# Side-chain chemistry at an antibody interface with a 2'-5' RNA ligase

The site on this 2'-5' RNA ligase from Intrasporangiaceae poses a mixed chemical problem. Small strand residues, hydrophobic helix residues and polar loops lie close together, with glutamates among them. An antibody Fv must cover the nonpolar surface while accommodating the charges and backbone groups around it. Every structure and every effect on binding described here is computed rather than measured.

Target sequence: MQVSVALVPPEGVVNEIEAIIDGTPGARAQLDVVPTGALRLPLIGLGNLTRPDVEALCEHLVELVAGIGMTPRIGLAGAVALESPDDPTVSLGIVGDVDGMIAVAKALPPMVSDFGFYVDRRRFVPKFTVARVTAGTTLPVLQALVDKLERYRSREWDLEGVEVLSRVHRDDGAIFERVHTLYTS

Starting Fv: VH: QVQLVESGGGLVQPGGSLRLSCAASGFFFHNYGMSWVRQAPGKGLEWVSAIRSDGSNKYYADSVKGRFTISRDNSKNTLYLQMNSLRAEDTAVYYCARYIVLKFFGVLFIVWGQGTLVTVSS VL: QSALTQPASVSGSPGQSITISCTGTSSDFGDRNYVSWYQQHPGKAPKLMIYGVSDRSSGVSNRFSGSKSGNTASLTISGLQAGDEADYYCSSYDSSSNKLVFGTGTKVEIK

Backbone model:
Amino acid sequence: MQVSVALVPPEGVVNEIEAIIDGTPGARAQLDVVPTGALRLPLIGLGNLTRPDVEALCEHLVELVAGIGMTPRIGLAGAVALESPDDPTVSLGIVGDVDGMIAVAKALPPMVSDFGFYVDRRRFVPKFTVARVTAGTTLPVLQALVDKLERYRSREWDLEGVEVLSRVHRDDGAIFERVHTLYTS
Amino acid sequence: QVQLVESGGGLVQPGGSLRLSCAASGFFFHNYGMSWVRQAPGKGLEWVSAIRSDGSNKYYADSVKGRFTISRDNSKNTLYLQMNSLRAEDTAVYYCARYIVLKFFGVLFIVWGQGTLVTVSS
Amino acid sequence: QSALTQPASVSGSPGQSITISCTGTSSDFGDRNYVSWYQQHPGKAPKLMIYGVSDRSSGVSNRFSGSKSGNTASLTISGLQAGDEADYYCSSYDSSSNKLVFGTGTKVEIK
């Protein structure tokens, strides 16, 4: 199984973001939009694991993640501008207790590596990516999307847990399946 | 409603110092990279400096490197340009601009301030 | 740190077409698509018109078109109108050095 750990916003927030993308003419044609059901904030990558390995790792992590003892309150607001050719992402900014969220994210890699598992620490960036610029992206379409994201502010929610996700291949285009929720308190 | 407003321009003698400010409103300032572009009287546009959204990277034109320092205070939605060792050739209108970089098309300046005049003369 | 070379002025009659040239070195242009054009009316900040050599920015009339051949980029304004009277600047970007250079500027006059 290809496995990762991520933050997943409430379904209502995900639905609002998908509606913004769907309401922007040309966005899905010109941008590499994050597929329906794949919107998440990556924290760490775990690589390919067997189901027994995933279950053993999650069992190990339950008490350690709960020991973080934090449920930071966060939300998504505003567009994060493209400022480097090496980072073509179109993203929402994170608001609220951003330092608390970063603390949760940074606590995870040692817990995984101390149990002898591979961890890809490079995945976490404190912004919520919704699309990537392509060679086919025009400025009018990009600006239309960015303008809508700039005016967007989600409701805030408590980050109560992190999601262990497996990559799936489904006929409906589904990308990830929740394997486990690890609560941070 | 997106707005950039420069201030701090004025008359200064050669070798002097001046600090420019750019107040931003109508957008999440901390999410955007910012730049200074100048225009000498009767002359063309010249890129001066840029800074990333979190302040992590700063870039300078060769003509100002070592004399000018770009900075930002995201808590005040303000961009700064500290100008030291000023020369007559630094006389210009200084524009604050919000930039984007499109991987396939380069750097674009879409949002500009009105500019502030700096005059370096004895 | 040289500027891109543009003619100082270009003039035309209402309804005619004009072309503004922008010449750089091979290091300024090469095979890159990083050419942009800005319009500036007196007392106002510049406005992005063309990016990526030939693509129009939001709300820009199709009377404005861009092209590049070798080390020369061109902006063509067809159907000249009084509102086109302004200064025009090309720009180029070098992603390897993260440096941007503007052209010397061209004043467009309607006669």

Numbering is sequential along each chain, and antibody residues are labelled heavy or light. Each variant is built on the running best, initially the starting Fv.

## Heavy G26->A / light Y51->Q

Heavy G26, in CDR-H1, has no stable contact with the target. Light Y51, a framework residue, rests against target L139 and hydrogen-bonds to its backbone. Applied to this binder, the pair is predicted to be detrimental to binding, and it is dropped.

Heavy A26 remains clear of the target, while light Q51 keeps the packing but loses the hydrogen bond. That loss is the likelier cause, although the two mutations are not separated.

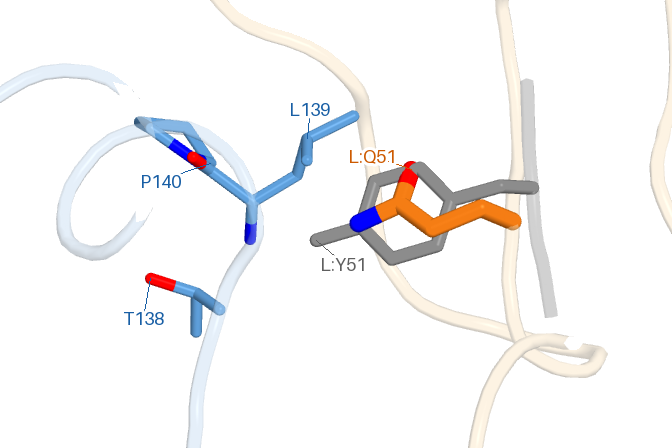
Light Y51->Q near target T138, L139 and P140, with the old side chain gray, the new one orange and target residues blue. The close-ups each come from a single predicted structure, whose polar contacts are dashed; some don't hold up in repeat predictions, and the text doesn't count them.

## Heavy Y32->W

Heavy Y32, in CDR-H1, only grazes target A81, V146 and E150. The model points to a probable gain in affinity, and this variant becomes the running best.

Heavy W32 packs against target A79, A81 and V146, and forms hydrogen bonds with the A79 backbone and with E150, though the latter does not persist in later models. The larger indole appears to fill space between strand and helix that tyrosine leaves open, and its ring NH offers a donor for backbone carbonyl oxygen.

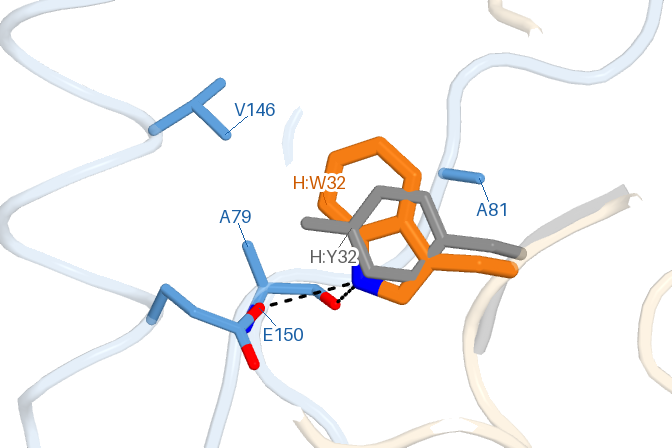
Heavy Y32->W among target A79, A81, V146 and E150.

## Heavy S53->E / heavy I110->L

Heavy S53, in CDR-H2, hydrogen-bonds to target E83 through both backbone and side chain. Heavy I110, in CDR-H3, lies against target L139 and Q143. The predicted binding call for the pair is a loss, so neither is kept.

Heavy E53 gives up both bonds and places its carboxylate near that of target E83, while heavy L110 retains only the L139 contact. Heavy R52 gains a bond to the target E83 backbone, but several other contacts disappear. Charge repulsion is a plausible cause, and altered packing at the leucine may contribute.

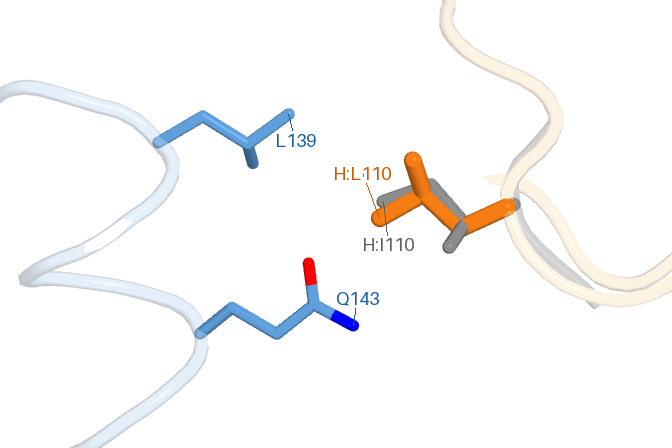
Heavy I110->L beside target L139 and Q143.

## Heavy F104->W / light D55->N

Heavy F104, in CDR-H3, covers the target loop residues V133, T134 and A135. Light D55, in CDR-L2, makes no lasting contact. Applied to the running best, the pair favors binding in the prediction, and both mutations are carried forward.

Heavy W104 covers the same residues, and light N55 stays off the target. Nearby, heavy Y99 and I100 pick up packing on target E83 and L82, respectively. A broader ring may fit the loop better, or removing a negative charge may help near an acidic surface, but neither mutation can be credited alone.

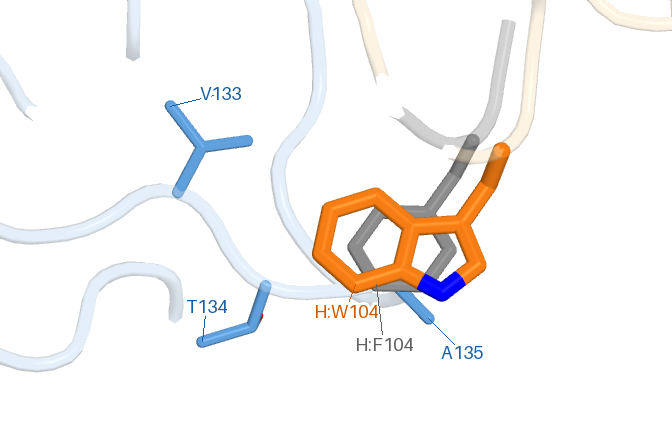
Heavy F104->W against target V133, T134 and A135.

## Heavy N31->V

Heavy N31, in CDR-H1, hydrogen-bonds to the backbone of target A79 and packs on A79 and V80. Set against the running best, the variant shows far inferior predicted binding and is discarded.

Heavy V31 contacts only target V80. Heavy F27 and F28 also lose their interactions with target E150, and a new salt bridge from heavy R98 to that glutamate does not compensate. Valine has no polar side-chain group to offer the strand, so the asparagine amide probably helps hold the loop in register.

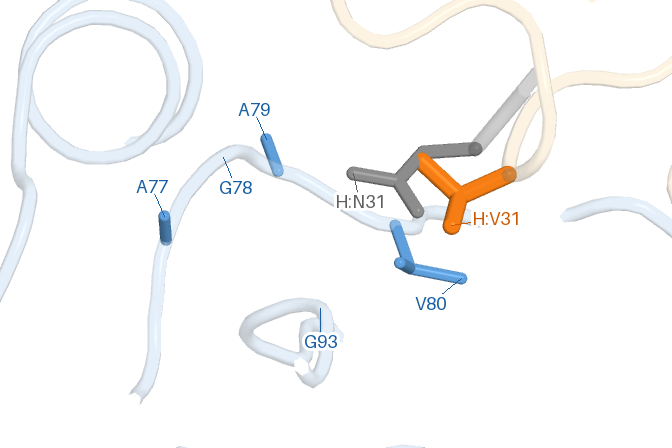
Heavy N31->V near target A77, G78, A79, V80 and G93.

## Heavy G26->R

Heavy G26 lies at the rim of the interface, just brushing target E150. Applied to this binder, arginine is predicted to be neutral for binding, and glycine stays.

Heavy R26 forms no persistent contact, despite the nearby glutamate. Like the earlier alanine, it seems too peripheral to engage the target.

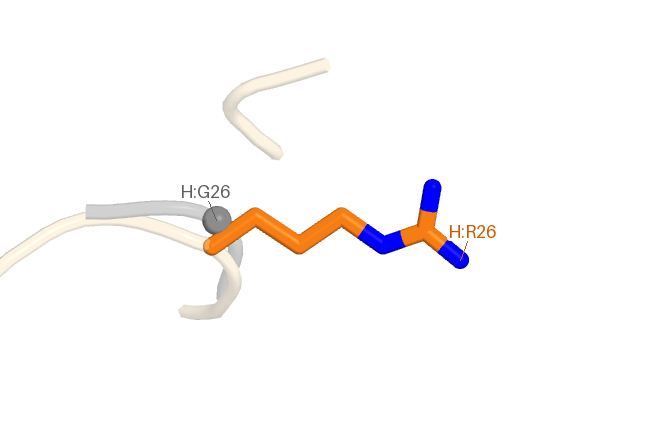
Heavy G26->R, with no target residue close enough to be drawn.

## Heavy G33->P

Heavy G33, in CDR-H1, makes only marginal contact with target E83. The model suggests no real difference in affinity, so the running best is unchanged.

Heavy P33 packs against target A81 and E83, but heavy Y99 and I100 lose their hold on target E83 and L82. Contact gained in one loop may simply offset contact lost in another.

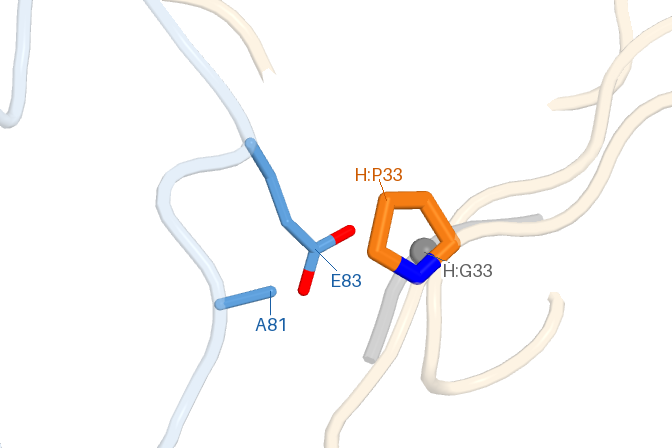
Heavy G33->P beside target A81 and E83.

## Light Y51->W

Light Y51 supplies both packing and a hydrogen bond to the backbone of target L139. The predicted binding call for tryptophan here is a large loss, and tyrosine is retained.

Light W51 lies against target T138 and L139 but makes no hydrogen bond. Glutamine also lacked this bond, which suggests that the position depends on a precisely placed phenolic hydroxyl. Extra aromatic surface does not appear to replace it.

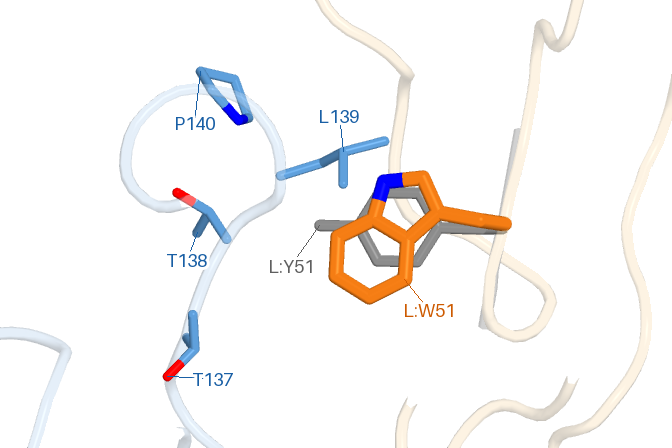
Light Y51->W near target T137, T138, L139 and P140.

## Heavy W32->H

Heavy W32 bonds to the target A79 backbone and packs against A81 and V146. Applied to the running best, histidine disfavors predicted binding and is not adopted.

Heavy H32 only skims target A81, E83 and E150, and the CDR-H3 contacts of heavy I100 and I110 are lost. Histidine also offers a ring NH, but like tyrosine it is probably too small to bridge the target's strand and helix.

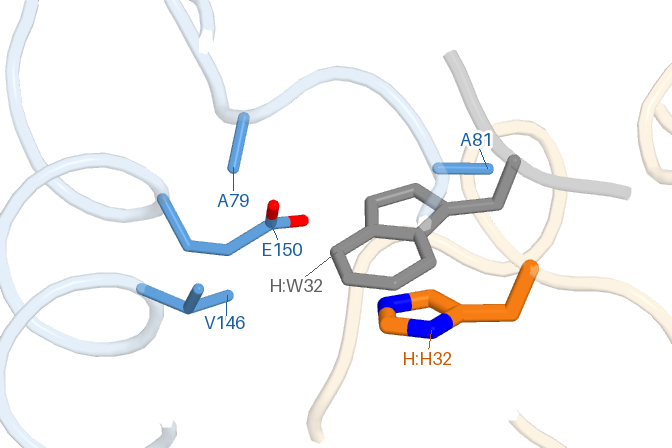
Heavy W32->H among target A79, A81, V146 and E150.

## Heavy F28->G / light Y51->W

Heavy F28, in CDR-H1, lies over target A77 and G78 while its backbone hydrogen-bonds to E150. Light Y51 engages target L139. Against the running best, the variant is computed to be far inferior in binding and is set aside.

Heavy G28 keeps the backbone bond but loses the packing, and light W51 again contacts target T138 and L139 without a hydrogen bond. The light mutation alone already gives a large predicted loss, so the cost of removing the phenyl ring cannot be judged here.

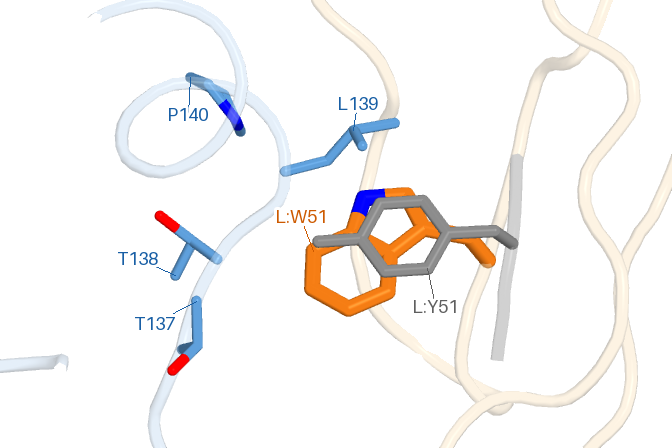
Light Y51->W alongside target T137, T138, L139 and P140.

## Heavy F28->D / light R56->Y

Heavy F28 contacts target A77, G78 and E150, whereas light R56, in CDR-L2, has only glancing contact with target P140. Applied to this binder, the pair is predicted to be detrimental, and neither mutation is kept.

Heavy D28 forms a salt bridge with target R153 but loses the strand packing and the bond to E150. Heavy F27 also leaves that glutamate, while light Y56 remains marginal. An exposed ion pair is probably a poor exchange for aromatic cover of the strand, although the light mutation may share responsibility.

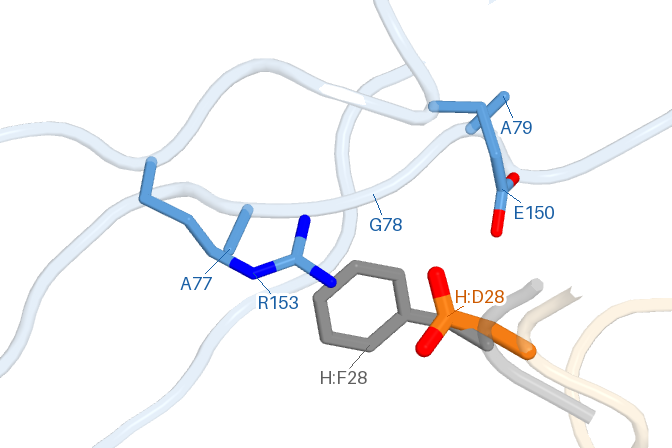
Heavy F28->D near target A77, G78, A79, E150 and R153.

## Heavy F105->Y / heavy L108->S

Both positions lie in CDR-H3, where heavy F105 grazes target A135 and T137 and heavy L108 packs against target L139. The model indicates a probable loss in affinity, leaving the running best in place.

Heavy Y105 adds a hydrogen bond to the target A135 backbone, but heavy S108 no longer holds any contact. Lost hydrophobic packing may outweigh the new bond, whose value on its own is unknown.

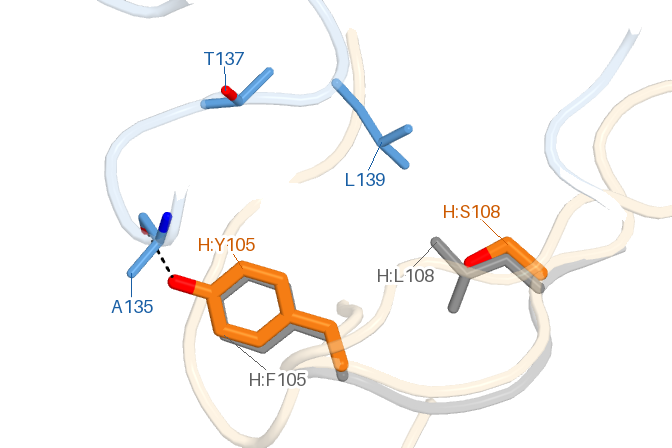
Heavy F105->Y / heavy L108->S near target A135, T137 and L139.

## Heavy V101->F / light S57->N

Heavy V101, in CDR-H3, makes a backbone-to-backbone hydrogen bond with target L82 and packs along E83, S84 and P85. Light S57, in CDR-L2, lightly touches target L139. The predicted binding call is no change, and the pair is not carried forward.

Heavy F101 preserves the backbone bond and the packing on target S84 and P85, though not on E83. Light N57 settles against target L139. These small shifts may cancel or may each matter little.

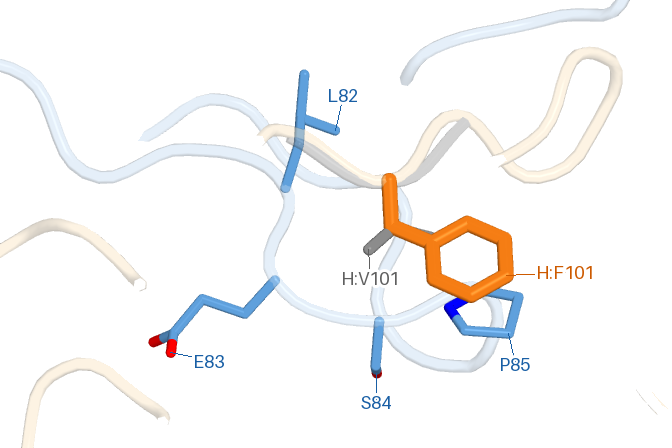
Heavy V101->F along target L82, E83, S84 and P85.

## Heavy V101->W

Heavy V101 runs along the target loop from L82 to P85. Applied to the running best, tryptophan is binding-neutral in the model, so valine stays.

Heavy W101 reproduces the backbone bond and all the packing partners of valine. Together with the phenylalanine variant, this suggests that the main chain does the important work here, with added bulk tolerated but unrewarded.

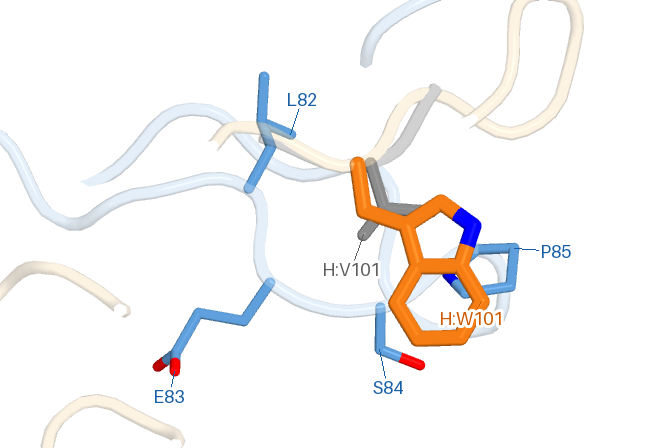
Heavy V101->W along target L82, E83, S84 and P85.

## Heavy W32->T

Heavy W32 spans target A81 and V146 while bonding to the A79 backbone. Set against the running best, the threonine variant has far inferior predicted binding and is discarded.

Heavy T32 scarcely reaches target A81 and E83. Heavy F27 loses its packing on target E150, and heavy F28 loses both its bond to that residue and its contact with target A77. New contacts, including a salt bridge from heavy R98 to target E150, do not make up the difference. The smallest residue tried here probably leaves the largest gap, allowing CDR-H1 to shift.

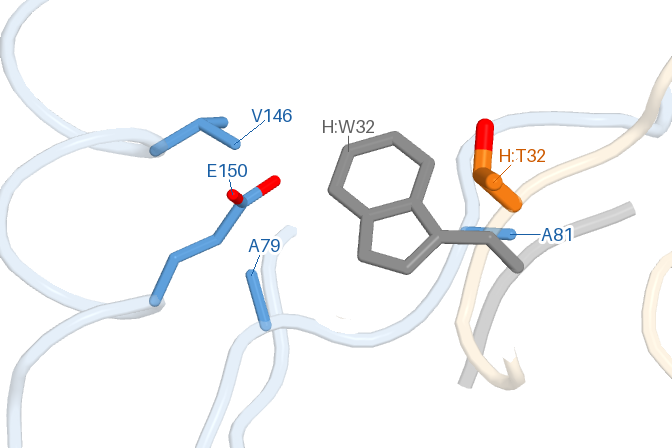
Heavy W32->T among target A79, A81, V146 and E150.

## Heavy F27->L

Heavy F27, in CDR-H1, rests against target E150. Applied to this binder, leucine is predicted to be detrimental to binding, and phenylalanine is kept.

Heavy L27 packs on the same glutamate, so the contacts do not explain the result. The ring may help support the loop's shape.

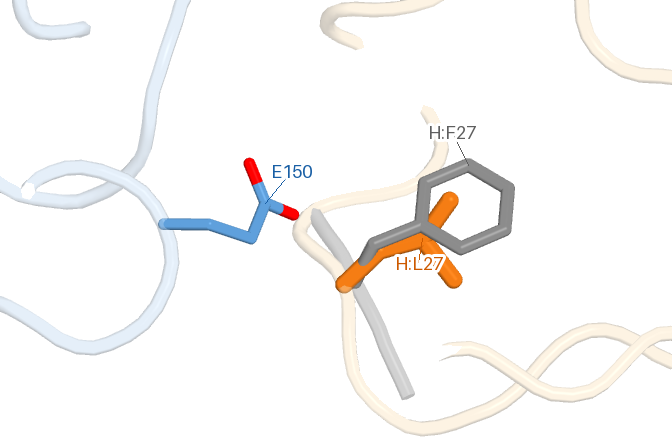
Heavy F27->L beside target E150.

## Heavy V101->F / heavy L108->G

Heavy V101 follows the target loop from L82 to P85, and heavy L108 packs against target L139. The model points to a probable large loss in affinity, and the pair is dropped.

Heavy F101 keeps all of valine's contacts, whereas heavy G108 makes none that last. Aromatic residues at heavy position 101 were tolerated earlier, so glycine is the likelier cause. Like serine, it removes packing on target L139, and it may also loosen CDR-H3.

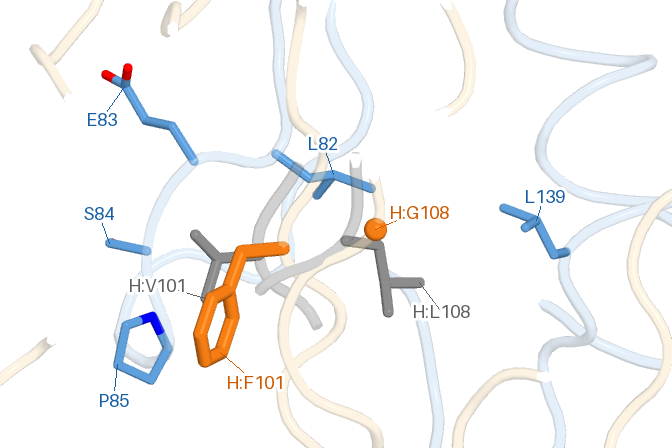
Heavy V101->F / heavy L108->G near target L82, E83, S84, P85 and L139.

## Overall best design

The overall best carries heavy Y32->W / heavy F104->W / light D55->N. Its predicted binding is far better than that of the starting Fv, and its interface is modelled with confidence.

Final Fv: VH: QVQLVESGGGLVQPGGSLRLSCAASGFFFHNWGMSWVRQAPGKGLEWVSAIRSDGSNKYYADSVKGRFTISRDNSKNTLYLQMNSLRAEDTAVYYCARYIVLKWFGVLFIVWGQGTLVTVSS VL: QSALTQPASVSGSPGQSITISCTGTSSDFGDRNYVSWYQQHPGKAPKLMIYGVSNRSSGVSNRFSGSKSGNTASLTISGLQAGDEADYYCSSYDSSSNKLVFGTGTKVEIK

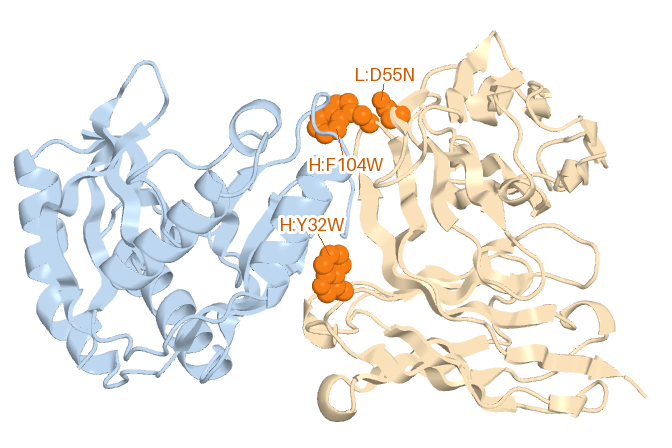
The final complex, with the target pale blue, the binder pale orange and side chains that differ from the start as orange spheres.

## What this target wants from a binder

The predictions favor hydrophobic packing combined with well-placed hydrogen bonds to the target backbone. The clearest preferences are tryptophan at heavy 32, bridging target A81 and V146, asparagine at heavy 31, bonding to target A79, and tyrosine at light 51, bonding to target L139. Phenylalanine is favored at heavy 27 and probably at heavy 28.

Evidence from paired mutations is less direct. It favors aliphatic side chains at heavy 108 and 110 against target L139, a small hydrogen-bond donor at heavy 53 beside target E83, and tryptophan at heavy 104 together with asparagine at light 55. Heavy 26, 33 and 101 tolerate some change without a predicted gain.

The predictions argue against shrinking heavy 32 or 108, placing an acid beside target E83, or trading the polar groups of heavy N31 and light Y51 for nonpolar surface. New salt bridges do not rescue the variants that lose these interactions or the packing around them.